Our target is a PTS EIIA type-2 domain-containing protein from Nitrobacter vulgaris. Its site spans helices, strands and loops, and mixes hydrophobic side chains with arginines.

Target sequence: MQLADYLSEENTLVDVQASTKTDLLSNLCARAAVAASSDEKTVSCEILKREGLGSTGVGGGVAIPHARIPGLKSAFGVLARLQKPIDFEAIDGEPVDIVFLLLLPTATSGEHLNVLAAVARRLRNAEALQALRQAQDGAAFHSAMVA

We start from a three-helix minibinder: ERRRRERERERERRRLEREAFEFLLDGIEKYARQGLDRETIIAAIRRDERRRAPDDDERREAFEYFLRMI

Predicted complex (target, then binder):
């Protein structure tokens, strides 16, 4: 299983501007819905519903908002680096500048948990985070995530 | 002194949170490799956590926080 299967370069966004968690999630959901050919209201609703159960800000400036989306055929990711870190209610109280939005199918297979775990593991890697934060363009940003 | 003790408690809490997250990720990778469905994987990891730390409420709380994330 490779992260490149779930994240294309065109869905990696550098220097994203957002003032609040809600604005960021709305913007990312709109982009993800178009890219994944899914209904925007459904994607936004499921992501915000899941985030409302407890923040996906897992610490170290990283958040992984995710949800199971009716009608989705395969896992789909959008990765963003924020121009300015924002409050995401993360578990360690630190602001977030790296956000991986992950859309998952509703199938009960454990395969999709493995995608979430792989994303989380990669974003806990200090060298990967350094490369993500230092990337000068979308190609470098994408390569740092999927390598 | 009180501030030093508070900083030490915060450092320990963050350490427990990191350990809980790693435990969860390890469990997902272990049980997903077995072809189990989502609910079965979650139940198995929760069972493993209870065996590891049966009377540790702080560790349990950190684990359940991350478990809700998935």

Every structure and binding effect here is a computational prediction, not a measurement. Edits are always to the binder, and we keep them only when the variant improves on the parent sequence.

## Variant 1

When introduced into this binder, L25->Q + F66->W is predicted to impair binding severely. In the parent sequence, first-helix L25 lies against the target's A117, A120 and R121, and third-helix F66 against its V58 and I91. The variant cannot be placed reliably. Added polarity, added bulk or both may be responsible.

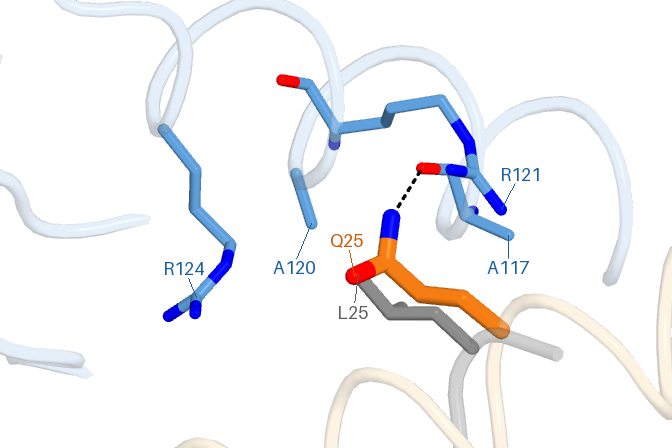
L25->Q near target A117, A120, R121 and R124, with the old side chain gray, the new one orange and target residues blue. The close-ups each come from a single predicted structure, whose polar contacts are dashed; the text counts only contacts that most of the models share.

## Variant 2

F21->I + E29->H: a much worse predicted binder. On the first helix, F21 covers the target's V58, A120 and R124, while E29 forms a salt bridge with its R121. Again we get no trustworthy complex, and cannot tell which edit matters.

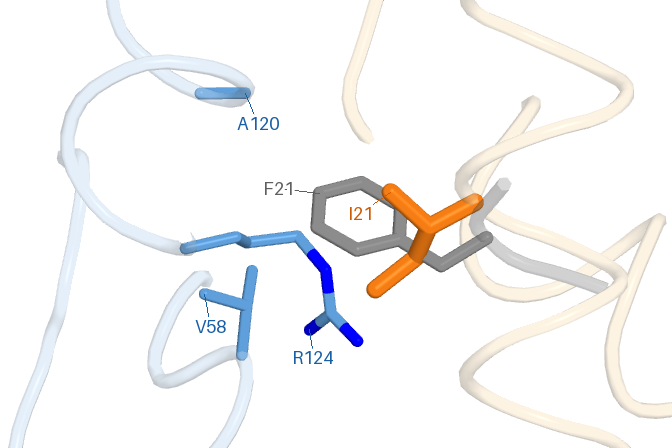
F21->I near target V58, A120 and R124.

## Variant 3

We flag I28->A + M69->G for a predicted affinity loss. Alanine hardly reaches the target's L113 and A117, where isoleucine rested. Near the binder's C-terminus, glycine keeps methionine's backbone hydrogen bonds but gives up its packing against target R50, T56, V58 and H66. Both edits probably leave gaps.

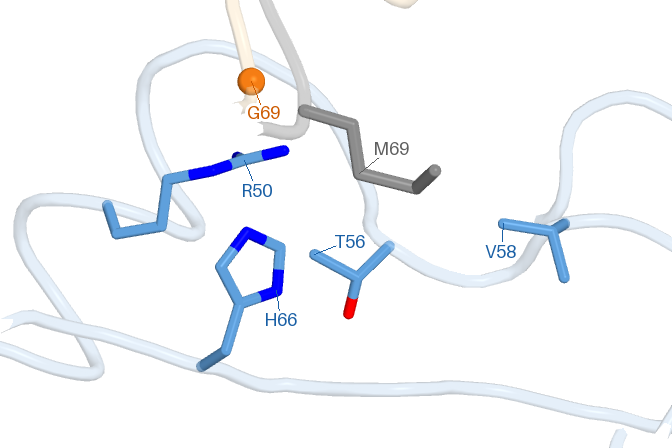
M69->G near target R50, T56, V58 and H66.

## Variant 4

Against the target, D26->T + I70->L makes for a better predicted binder. Threonine gives up a salt bridge and only grazes target R121. The terminal leucine keeps target L113 but loses L116. Binder R14 gains a salt bridge to target E94, though the edited contacts hardly explain the improvement. This becomes the parent sequence.

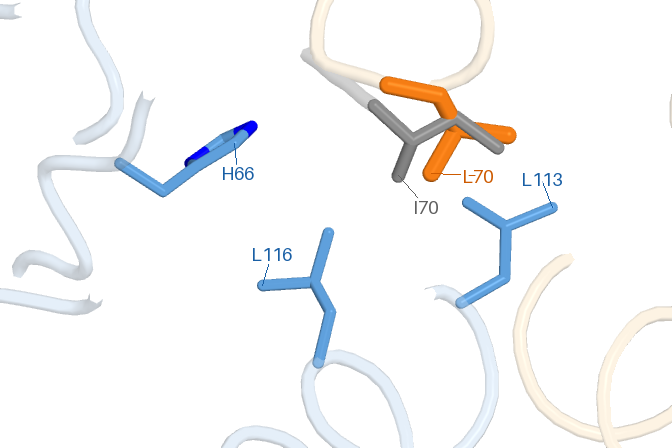
I70->L near target H66, L113 and L116.

## Variant 5

Introducing R18->S + Y65->F improves predicted binding. Serine keeps the backbone hydrogen bond to target R124 and adds a side-chain one, perhaps also easing repulsion between arginines. Phenylalanine loses tyrosine's hydrogen bond to the backbone of target S55 but stays against I91. Either edit could be helping, and both carry forward.

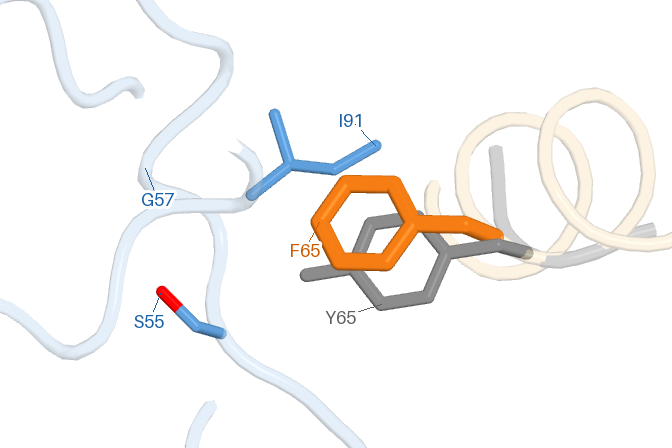
Y65->F near target S55, G57 and I91.

## Variant 6

E17->I + A32->V: a better predicted binder. On the first helix, isoleucine retains target I91 and adds D92. Valine settles against target G110 and N114, which alanine only brushes in the parent sequence. More nonpolar contact plausibly explains the gain, and this is our new parent sequence.

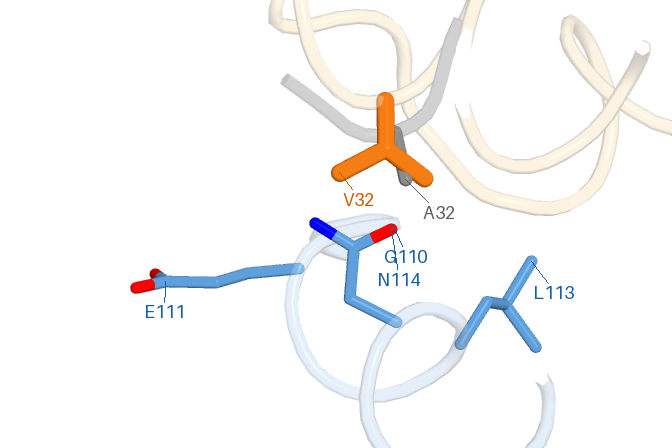
A32->V near target G110, E111, L113 and N114.

## Variant 7

The flag on L25->I + E29->D is a large predicted affinity loss. Isoleucine keeps target A117 and R121 but loses A120. Aspartate has glutamate's charge, yet the salt bridge to R121 disappears, as does binder E22's bridge to target R124. These conservative edits suggest that shape and reach matter here.

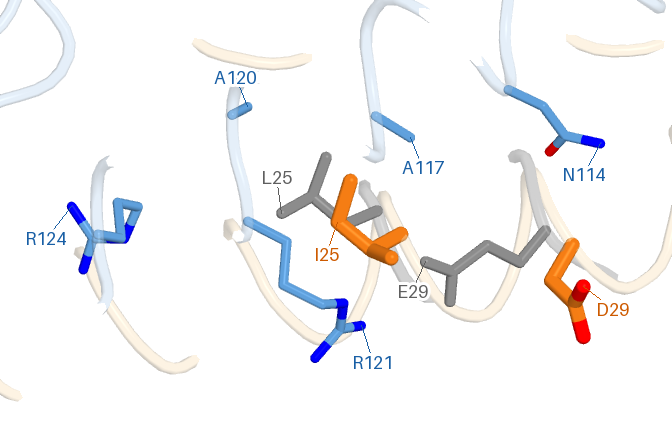
L25->I + E29->D near target N114, A117, A120, R121 and R124.

## Variant 8

Against the target, E10->R + R51->A leaves predicted binding about the same. Neither position, on the first and second helices respectively, makes lasting target contact before or after, which probably explains the tolerance. We keep the parent sequence.

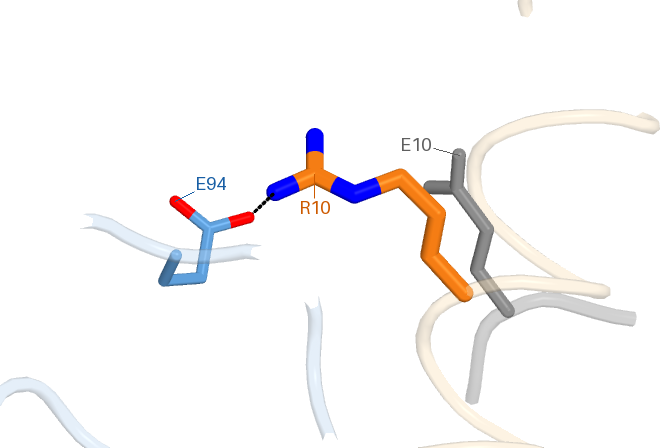
E10->R near target E94.

## Variant 9

When introduced, E1->S + E58->L has no clear effect on predicted binding. The binder's N-terminus and its third-helix position 58 both stay off the interface, so removing their charges presumably changes little.

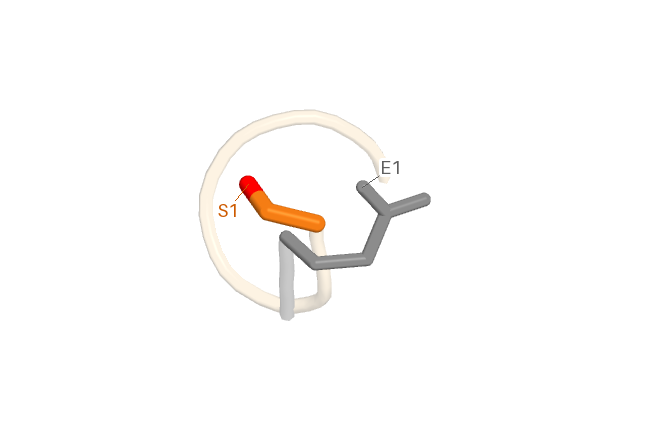
E1->S, with no target residue close enough to draw.

## Variant 10

L25->I + R38->N: a worse predicted binder. This time isoleucine loses target A117 and meets A120, R121 and R124. On the second helix, asparagine removes a close like-charge pairing with target R68, hydrogen-bonds to H112 and touches L113. That looks helpful, so suspicion falls on replacing binder L25, though neither edit is isolated.

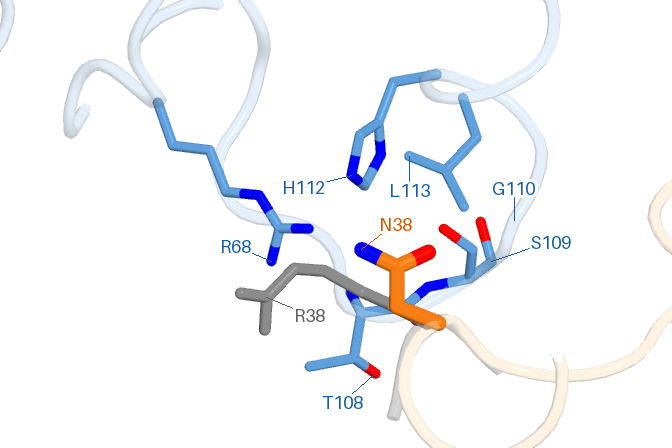
R38->N near target R68, T108, H112 and L113.

## Variant 11

We flag E10->R + F21->E as making little predicted difference to affinity. Binder R10 stays out of contact. Glutamate trades the ring's packing against target V58, A120 and R124 for a salt bridge to R124, while binder F65 picks up V58. These gains may offset the missing ring.

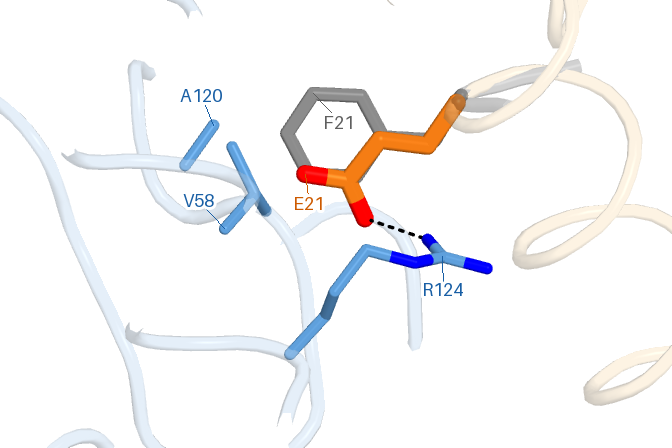
F21->E near target V58, A120 and R124.

## Variant 12

Against the target, E10->R + L24->M makes for an essentially unchanged binder in the prediction. Binder R10 now forms a salt bridge with target E94, while position 24 stays out of contact. That bridge is absent from the other R10 variants, so it is probably fleeting.

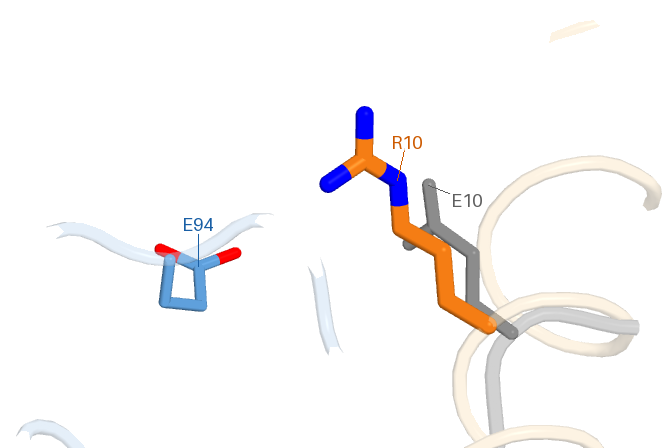
E10->R near target E94.

## Variant 13

Introducing R60->Q + F65->R impairs predicted binding. Binder position 60 is off the interface either way. Arginine at 65 keeps target I91 and hydrogen-bonds to the E89 backbone, but loses S55. Binder M69 also leaves target L116. A flat ring probably seats the third helix better than a flexible, charged chain.

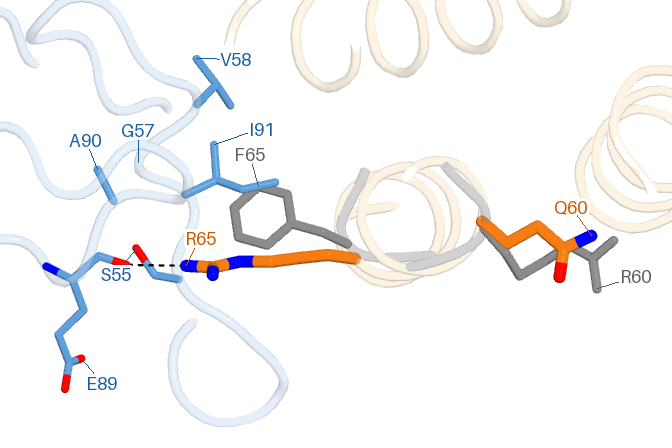
R60->Q + F65->R near target S55, V58, E89 and I91.

## Variant 14

F21->M + E29->K: a worse predicted binder. Methionine retains target V58 and R124 but loses A120. Lysine puts positive charge where glutamate paired with target R121, and makes no lasting contact. Since binder position 21 tolerates even glutamate, the charge reversal is the likelier cause.

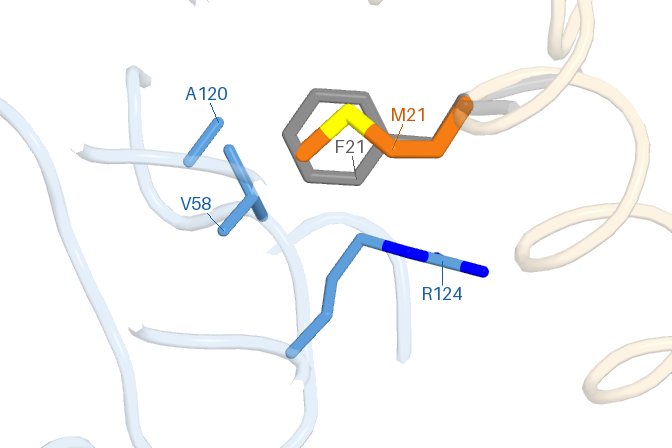
F21->M near target V58, A120 and R124.

## Variant 15

The flag on I41->T + F65->V is a large predicted affinity loss. Second-helix threonine still touches target L113, and valine keeps target I91 but loses S55. The binder also loses backbone hydrogen bonds from L36 to target G110 and from L70 to target R68. Smaller side chains may loosen the fit more widely.

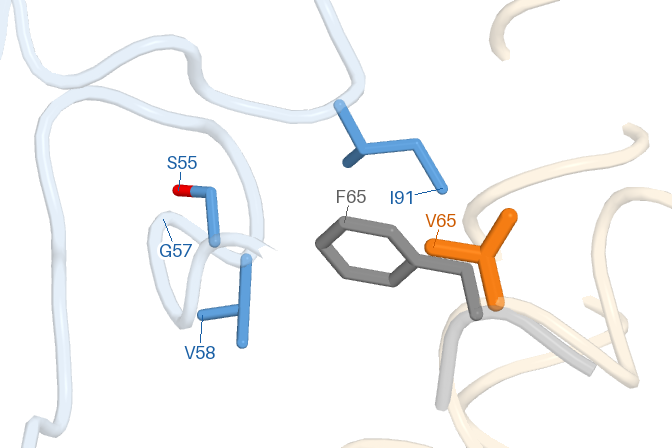
F65->V near target S55, G57, V58 and I91.

## Variant 16

Against the target, V32->S + F66->I makes for a worse predicted binder. Serine hydrogen-bonds to target N114 but loses G110. Isoleucine leaves target V58 and scarcely reaches I91, from which binder R13 and I17 also disengage. The polar bond apparently cannot repay the lost packing.

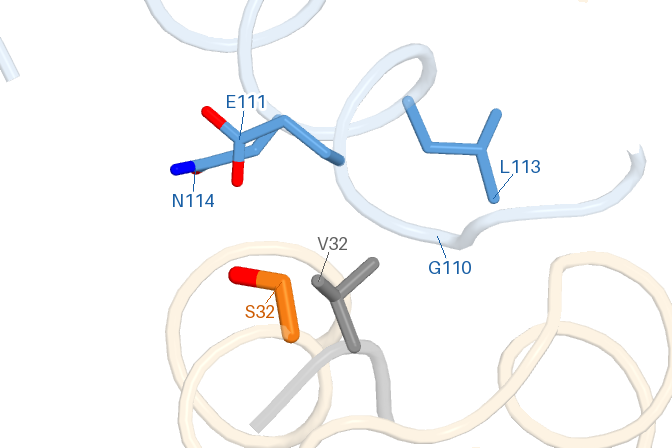
V32->S near target G110, E111, L113 and N114.

## Variant 17

When introduced, R38->E + R68->Y weakens predicted binding. Glutamate turns the like-charge pairing with target R68 into a salt bridge. At the binder's own position 68, tyrosine keeps the backbone bond to target R50 and adds contact with L53. However, backbone bonds from binder positions 38 and 36 to target T108 and G110 vanish, which may outweigh those gains.

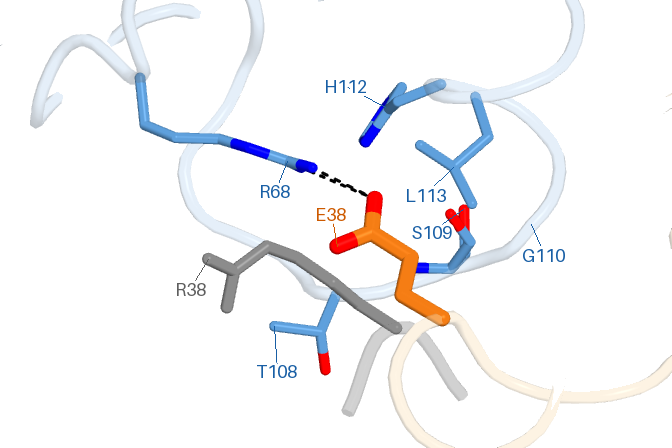
R38->E near target R68, T108, G110 and L113.

## Variant 18

E29->L + R38->W: a much worse predicted binder. Leucine cannot form the salt bridge to target R121, and binder T26 loses the hydrogen bond it makes there in the parent sequence. Tryptophan lies against target R68, L104, H112 and L113, but loses the backbone bond to T108. Broader packing seems unable to replace these polar links.

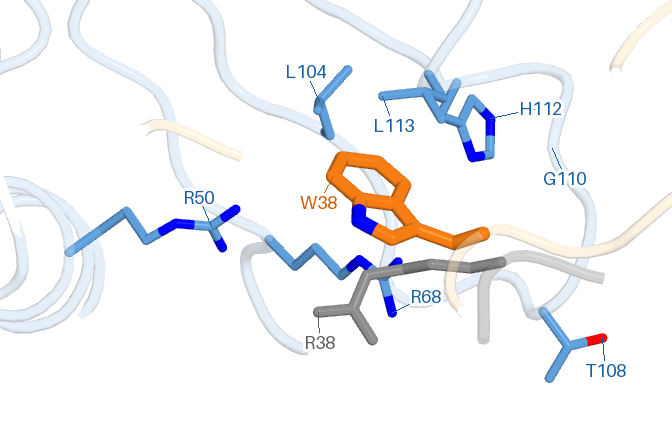
R38->W near target R68, L104, T108, H112 and L113.

## Variant 19

We flag I17->Y + L36->I for a predicted affinity loss. Tyrosine keeps target I91 but loses D92. In the binder's loop, isoleucine drops leucine's backbone hydrogen bond to target G110, perhaps because branching near the backbone changes the loop's shape.

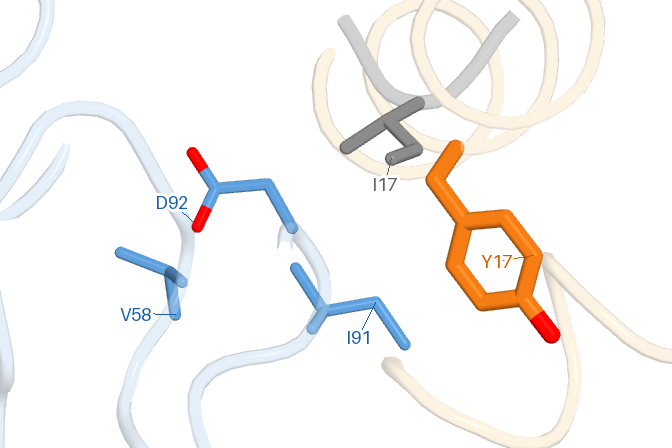
I17->Y near target V58, I91 and D92.

## The resulting design

The best design overall is variant 6, carrying E17->I + R18->S + D26->T + A32->V + Y65->F + I70->L. It is predicted to bind far better than the start, with a confidently modelled interface.

Final sequence: ERRRRERERERERRRLISEAFEFLLTGIEKYVRQGLDRETIIAAIRRDERRRAPDDDERREAFEFFLRML

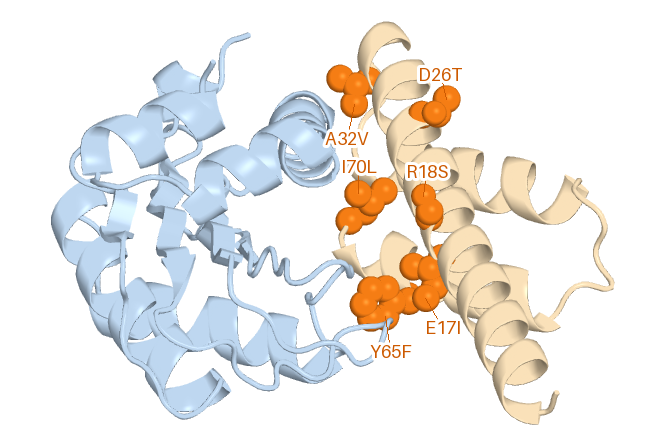
The final complex, with the target pale blue, the binder pale orange and side chains that differ from the start as orange spheres.

So what does this target want? Because edits come in pairs, these preferences are inferences. On the binder's first helix, the predictions favor leucine at 25 and isoleucine at 28 over target A117, with valine at 32 against N114. They also favor glutamate at 29 reaching target R121: every variant replacing it fares worse. Binder E22 pairs with target R121 and R124, flanked by small polar S18 and T26. Position 21 can apparently offer either a ring or an acid.

Around target V58 and I91, the predictions favor isoleucine at binder position 17 and phenylalanines at 65 and 66. Hydrophobic I41, M69 and L70 on the binder cover target L113 and L116, while its L36 and R38 supply backbone bonds to target G110 and T108.

The predictions argue against shrinking the hydrophobic contacts of I28, F65, F66 and M69, replacing L25, shortening or reversing the charge at 29, and disturbing the binder's loop around 36 to 38, even for an attractive salt bridge.